# Engineering a nanobody against ribosomal protein bS6

The target is small ribosomal subunit protein bS6 from Alphaproteobacteria.

Target sequence: MALYEHTFIARQDLSTAQAEGLIEHFQQVLTDNGGSVSDTEYWGLKTMAYKINKNRKGHYAYMRSDAPSAAVQEMERLMRLHDDVMRVLTVRVDEHEEGPSAVIQAKNARDERGPRRDRGPRRD

Starting nanobody, numbered sequentially along the chain: QVQLQESGGGLVQAGGSLRLSCAASGNTSGINQMGWYRQAPGKEREFVAGIFGEYPEYADSVKGRFTISRDNAKNTVYLQMNSLKPEDTAVYYCAADSAAYDELYWGQGTQVTVSS

A model of the two together, with the target as the first chain:
């Protein structure tokens, strides 16, 4: 058993619901193989720094797991075979951070400083 | 915001080598892909090499001659360019994605000139 962070990129022409379904699917693969998933995040359809298989954008997804290495290997094998998954990255970590990832934290901080909300005027 | 700074360009004879570096600074959270593009005068910017984690990818014109690598501890990507040809002459630009925002970050470029 070890702690992991997983990132994968799915092909651009999926809907958001289909991309979120992939997260649920691979979460289930880990749990079926004796792992557990503490957190998942969908990061959105993002412009990539370079094209993969003619895709300029990709659906970025993130998971935190506690799993046997065999479960991670099986999930990665299935991801590499999946027609909708373009890239997968797994990083072993010493501990999971609590709360949202740095990606989501940066997005939330932008939202608080960014566009006006519908809920009334800002104070000076 | 992310700032990308390229270095290592210069003048080199055909058959020679150069190593480019690109250091990322600022809010580097959410950078997943980094890569290199190049632009020769009068041409469109073209992909050279990219890296996601430990997965490199290369344009056909540079396969076997160029090697991309990444030092995550330094937030730095490298392009080792061997067996350089006059056709490799261009401004080389570093690029990075941002998963937090739908934005690409670009460096200002470093000139590579290969003399025959």
């Amino acid at each position: 058993m070890a702690l992991y962070e997983h990132t994968f990129i799915a092909r651009q022409d999926l809907s958001t619901a289909q991309a979120e379904g992939l997260i649920e699917h691979f979460q289930q693969v880990l749990t079926d193989n004796g792992g557990s998933v503490s957190d998942t995040e969908y990061w959105g359809l993002k412009t990539m720094a370079y094209k993969i298989n003619k895709n300029r954008k990709g659906h970025y997804a993130y998971m935190r797991s506690d799993a046997p290495s065999a479960a991670v290997q099986e999930m990665e094998r299935l991801m590499r075979l999946h027609d909708d998954v373009m890239r997968v990255l797994t990083v072993r970590v010493d501990e999971h951070e609590e709360g949202p990832s740095a990606v989501i934290q940066a997005k939330n901080a932008r939202d608080e400083r960014g566009p006006r909300r519908d809920r009334g005027p800002r104070r000076d | 915001q992310v700032q990308l700074q390229e270095s290592g360009g210069g003048l080199v004879q055909a058959g020679g080598s150069l190593r480019l570096s690109c250091a990322a600074s600022g809010n580097t959270s959410g950078i997943n892909q980094m890569g290199w593009y190049r632009q020769a005068p009068g041409k469109e910017r073209e992909f050279v090499a990219g890296i996601f984690g430990e997965y490199p990818e290369y344009a056909d014109s540079v396969k076997g001659r160029f090697t991309i690598s990444r030092d995550n501890a330094k937030n730095t990507v490298y392009l080792q360019m061997n067996s350089l040809k006059p056709e490799d002459t261009a401004v080389y630009y570093c690029a990075a994605d941002s998963a937090a925002y739908d934005e690409l970050y670009w460096g200002q470029g470093t000139q590579v000139t290969v003399s025959s």

All structures here are computed rather than measured, as is every verdict on whether a mutation strengthens, weakens or maintains binding.

1. The nanobody mutations S29K, Y55G and D97K together give lower predicted affinity than the starting sequence, which remains the template. In the template, D97 of CDR3 rests against target M48 and A49 and hydrogen-bonds to target Y60, whereas S29 in CDR1 and Y55 in CDR2 only graze the surface. The mutant cannot be placed reliably on the target. A long, positive lysine may fit poorly where the short aspartate sits, but the three effects cannot be separated.

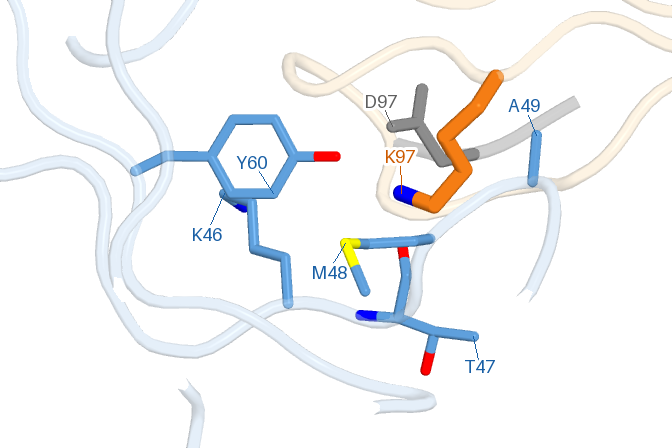
D97K beside target M48, A49 and Y60, with the old side chain in gray, the new one in orange and target residues in blue. Dashes in these pictures mark polar contacts in a single prediction; the discussion ignores those that don't recur across predictions.

2. Combining I51V, D97I and Y101F makes the modelled interaction much weaker, and no dependable complex emerges. Nanobody I51, in CDR2, bonds to target Y50 through its backbone, which valine could also do. The CDR3 mutations both remove polar groups: isoleucine cannot reproduce the side-chain hydrogen bond from D97 to target Y60, and phenylalanine lacks the hydroxyl of Y101, which lies against target R110. Either loss might contribute.

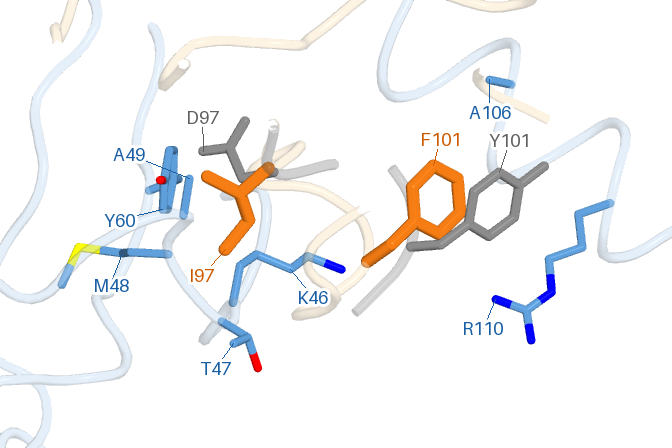
D97I and Y101F, overlaid on the template's pose, with target M48, A49, Y60 and R110.

3. The CDR3 mutant A95G, S98P, A99V is disfavored by the calculation. Of the original residues, A99 is the most engaged, touching target W43 and V103 and bonding through its backbone to target K46. Nanobody A95 only brushes target A49, and S98 has no lasting partner. The mutant's placement is uncertain, so contacts offer no explanation. Glycine loosens a backbone and proline restricts it, making an altered loop shape one possibility.

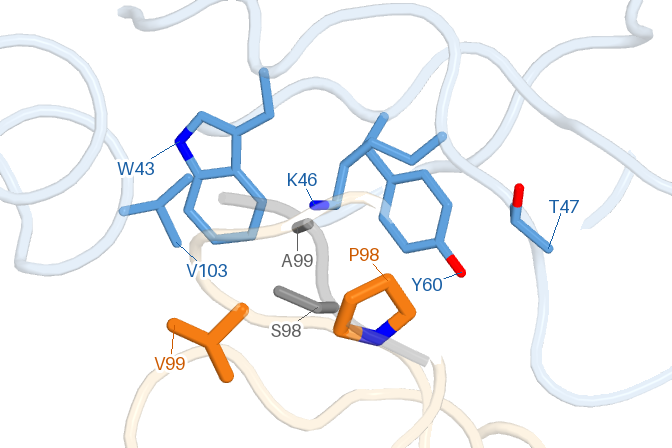
A99V and S98P with target W43, K46, Y60 and V103.

4. Pairing A99V with A100V leaves predicted affinity about the same, and the template is kept. Nanobody V99 retains the alanine's contacts and adds packing against target K46 and Y60, while V100 settles against target A102 and V103. Nearby, nanobody D97 trades its hydrogen bond to target Y60 for one to the backbone of target A49. The extra contact brings no clear gain, but it suggests that valine at 99 was not by itself the problem in mutant 3.

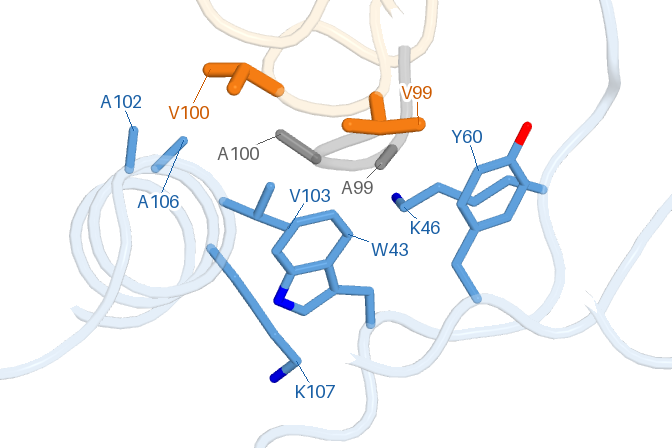
A99V and A100V among target W43, K46, Y60, A102 and V103.

5. With G53V in CDR2, predicted affinity falls sharply. The glycine makes only glancing contact with target L89, and the valine mutant has no trustworthy binding geometry. Glycine fits tight spaces and adopts backbone angles that are difficult for a branched residue, so this position may matter more for the shape of the loop than for direct contact.

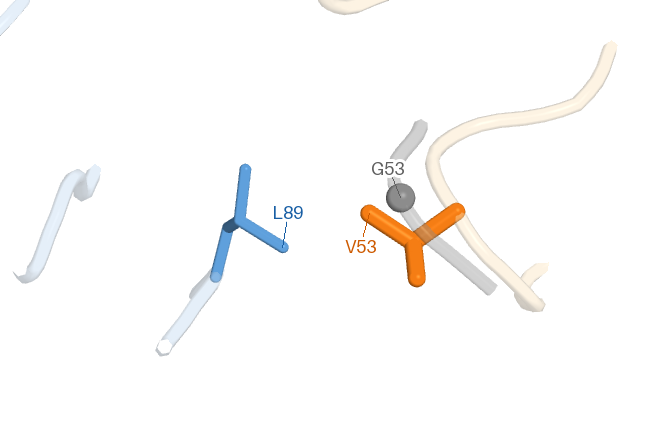
G53V next to target L89.

6. The calculation is largely indifferent to F52Q with Y101W, and neither is adopted. In CDR2, F52 lies across target strand residues I9, R87 and L89. Glutamine keeps the R87 contact and a backbone hydrogen bond to target Y50, but gives up the hydrophobic partners. In CDR3, tryptophan loses the tyrosine's packing against target R110 and merely skims target K46. Neither original ring appears essential.

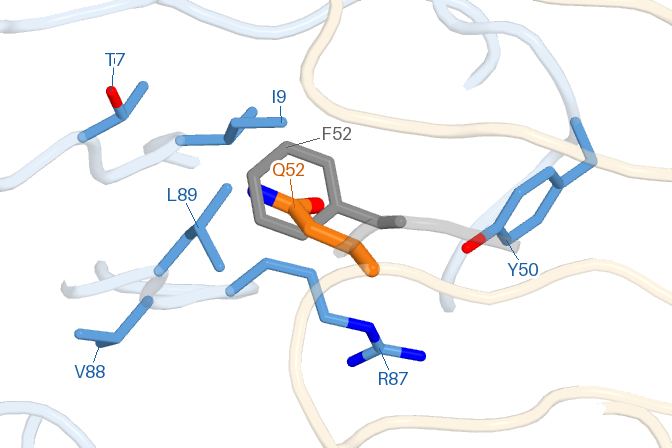
F52Q with target I9, Y50, R87 and L89.

7. When D97N accompanies A99V, the modelled interaction gets stronger, and this mutant becomes the template. Nanobody N97 still sits against target M48 and A49, but hydrogen-bonds to the backbone of target T47 in place of Y60. Asparagine is about the size of aspartate, yet is neutral and can donate a hydrogen bond to a backbone carbonyl. Nanobody V99 fits against target W43, K46 and Y60. The neutral result of mutant 4 hints that D97N matters, although neither mutation is tested alone.

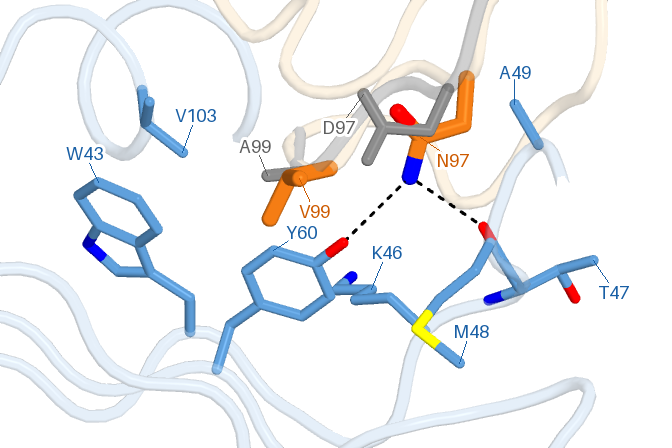
D97N and A99V with target W43, K46, T47, M48, A49 and Y60.

8. Y101D makes little difference to predicted affinity, so the template stands. Here the CDR3 tyrosine leans on target helix residues A106 and R110, with hydrogen bonds to both. Aspartate hardly reaches R110, and the nanobody's framework residue Y37 loses its bond to target R56. A negative charge near the arginine might offset these losses, or the lost contacts may simply be worth little.

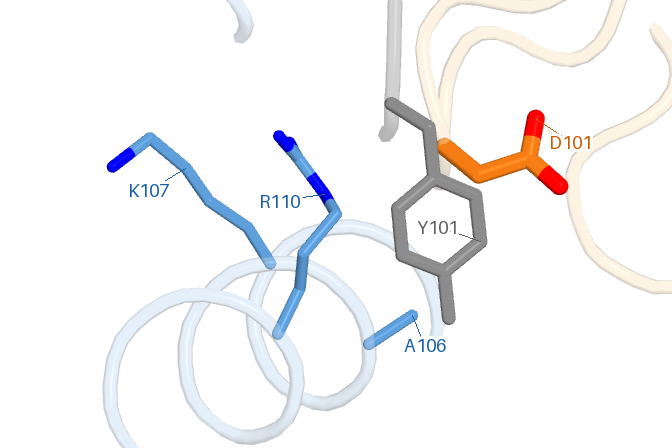
Y101D alongside target A106, K107 and R110.

9. V99Y is strongly disfavored by the calculation. The tyrosine preserves the backbone hydrogen bond to target K46 and touches target V103, but abandons the valine's packing against target W43, K46 and Y60. Nanobody D102 also loses its packing against target K46. Since both alanine and valine are accommodated, the likely reading is that this site suits a small nonpolar side chain and lacks room for a ring.

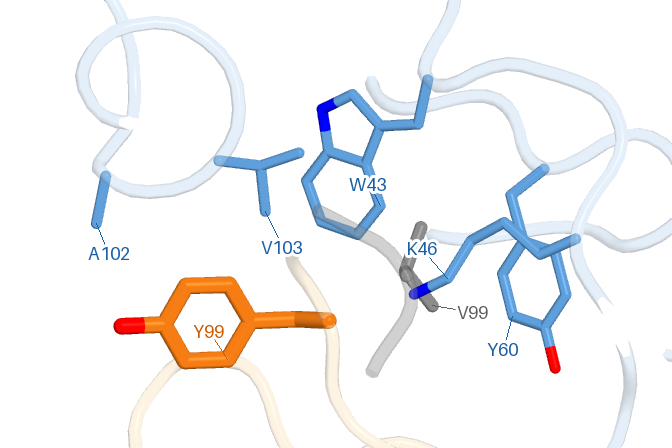
V99Y among target W43, K46, Y60 and V103.

10. At the next CDR3 position, A100W gives much lower predicted affinity. Alanine touches target V103, whereas tryptophan spreads over target A102, V103 and A106, and nanobody L104 gains contact with target A49. These added contacts do not explain the result. Valine was tolerated here in mutant 4, so the far larger indole may strain the fit between the loop and the target helix.

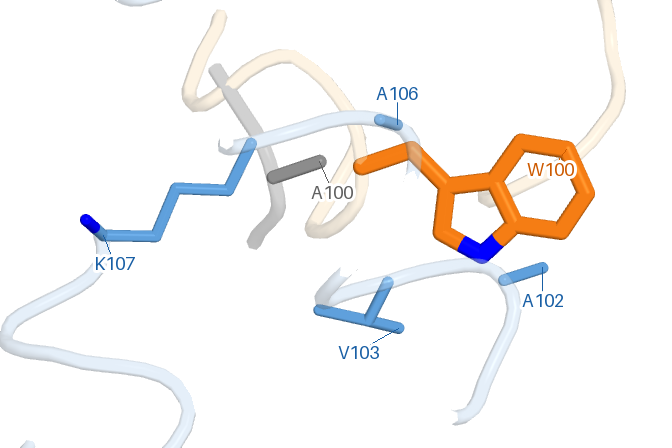
A100W beside target A102, V103 and A106.

11. G53R, Y101R and D102E together greatly weaken the modelled interaction, leaving no reliable structure for the complex. In the template, D102 of CDR3 lies against target K46 and hydrogen-bonds to the side chain and backbone of target T47, an arrangement that a longer glutamate could upset. Y101R puts a positive charge near target R110, and G53R replaces the glycine that proved sensitive in mutant 5. Any of these could be responsible.

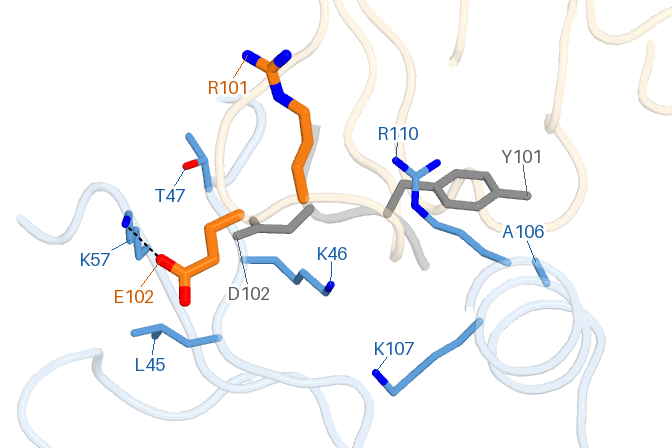
D102E and Y101R with target K46, T47, A106 and R110.

12. The combination P56T, S98N and Y101D is favored by the calculation and becomes the new template. Neither position 56 in CDR2 nor 98 in CDR3 makes steady contact with the target, before or after. Nanobody D101 now rests against target R110 and nanobody Y55 against target R87, while F52 loses its backbone bond to target Y50. Because Y101D alone was neutral, the gain seems to require at least one of the other mutations, perhaps acting through loop shape.

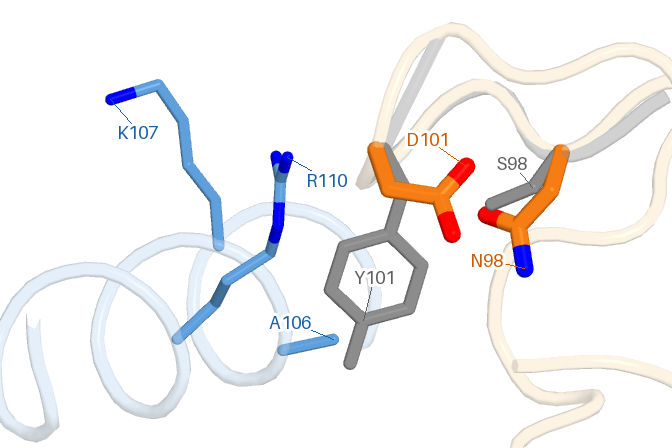
Y101D and S98N with target A106, K107 and R110.

13. E57P in CDR2 leaves the modelled interaction about as strong as before and is not carried forward. Proline maintains the glutamate's packing against target Y50 but cannot form its salt bridge with target R87. Nanobody Y55 also stops packing against target V88. The salt bridge may contribute little, as is common where water competes for charged groups, or proline's rigidity may compensate.

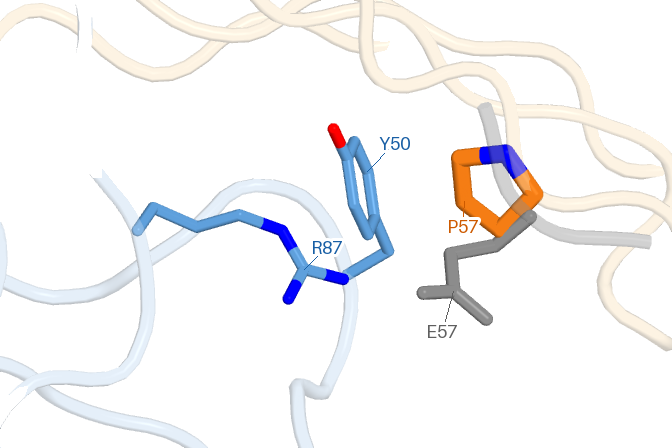
E57P with target Y50 and R87.

14. Introducing G30T, G50R and F52R lowers predicted affinity steeply, and the mutant finds no convincing position on the target. In the template, G30 of CDR1 just reaches target V103, G50 of CDR2 just reaches target Y50, and F52 covers target I9, R87 and L89. Replacing the glycines adds bulk where space may be short, and the new arginines could be repelled by target R87. No single cause is isolated.

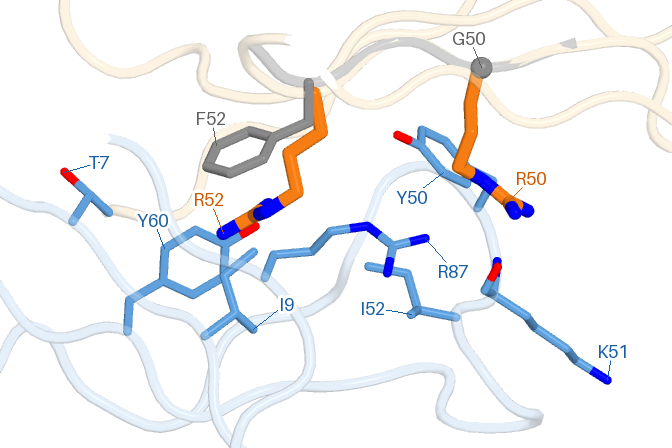
F52R and G50R, overlaid on the template's pose, with target I9, Y50 and R87.

15. With Y55L, D102I and E103D, the modelled interaction gets weaker. Nanobody Y55 lies against target R87 and V88 and hydrogen-bonds to the V88 backbone, whereas leucine scarcely meets either. Isoleucine at 102 gives up the aspartate's contact with target K46 and its bond to the backbone of target T47. Nanobody position 103 has no steady partner in either form, and I51 loses its backbone bond to target Y50. Lost polar anchors are a plausible cause, though their shares are unknown.

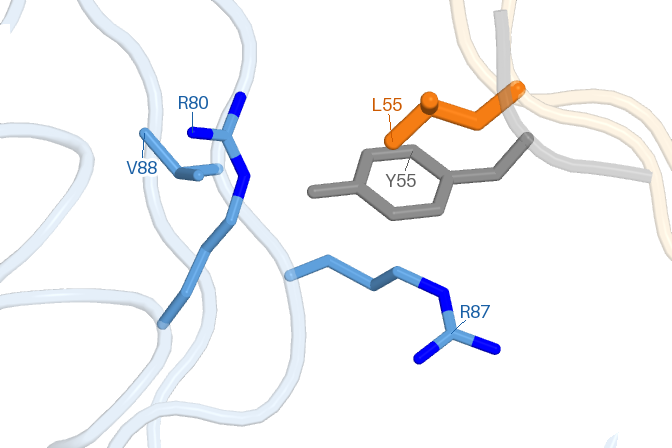
Y55L near target R80, R87 and V88.

16. I51V has no appreciable effect on predicted affinity, and the template keeps its isoleucine. Both residues hydrogen-bond to target Y50 through the CDR2 backbone, which probably explains why trimming the side chain matters so little. Although the template has changed since mutant 2, this points toward the CDR3 mutations as the source of that earlier loss.

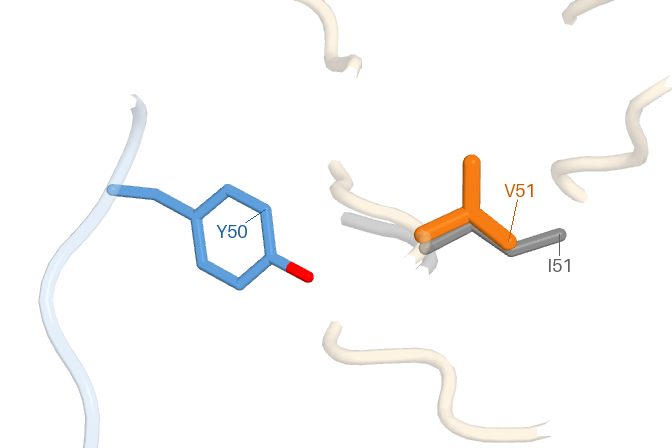
I51V next to target Y50.

17. F52L raises predicted affinity and is adopted. Leucine stays against target R87 and L89 while releasing target I9. Its neighbors adjust: Q33 in CDR1 gains packing against target A49 and a hydrogen bond to the backbone of target Y50, and nanobody Y55 shifts its packing from target V88 to L89. A smaller hydrophobic side chain may let these residues seat better while keeping the L89 contact that glutamine lost in mutant 6.

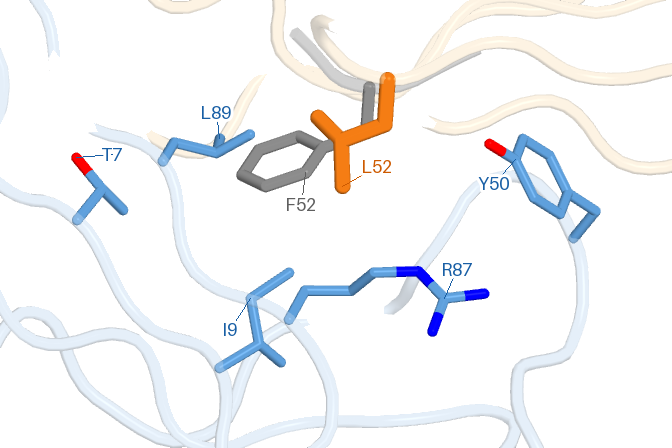
F52L with target I9, Y50, R87 and L89.

The best design overall is mutant 17, which carries F52L, P56T, D97N, S98N, A99V and Y101D. Its predicted affinity is far higher than that of the starting nanobody, and its interface is modelled with confidence.

Final sequence: QVQLQESGGGLVQAGGSLRLSCAASGNTSGINQMGWYRQAPGKEREFVAGILGEYTEYADSVKGRFTISRDNAKNTVYLQMNSLKPEDTAVYYCAANNVADDELYWGQGTQVTVSS

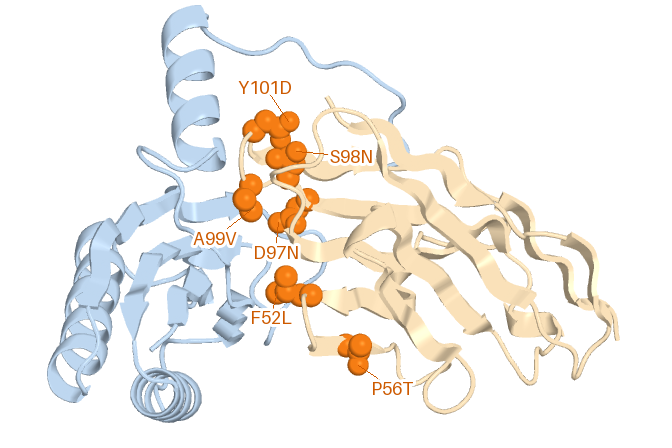
The final complex, with the target in pale blue, the nanobody in pale orange and side chains that differ from the start as orange spheres.

The predictions favor a binder that follows target residues K46 to Y50 with hydrogen bonds, many of them to the backbone. Nanobody Q33, Y37, N97 and D102 supply polar side chains for this, while F47 and L104 pack alongside and N32 engages target Y60. In CDR3, the favored pattern is a short neutral amide at 97, a compact nonpolar residue at 99 against target W43 and Y60, a small residue at 100 and aspartate at 102.

In CDR2, the predictions favor leucine at 52 and tyrosine at 55 over the target strand from R87 to L89, with glycine kept at 53. Threonine at 56 and asparagine at 98 are supported only as a group with D101. Nanobody positions 51, 57 and 101 tolerate some change.

The clearest things to avoid are large aromatic residues at 99 or 100 and valine in place of G53. Evidence from combined mutations also argues, less firmly, against lysine or isoleucine at 97, arginines in CDR2, and aliphatic replacements for Y55 and D102. Throughout, the calculation appears to favor side chains that fit the space and preserve hydrogen bonds over those that simply touch more of the target.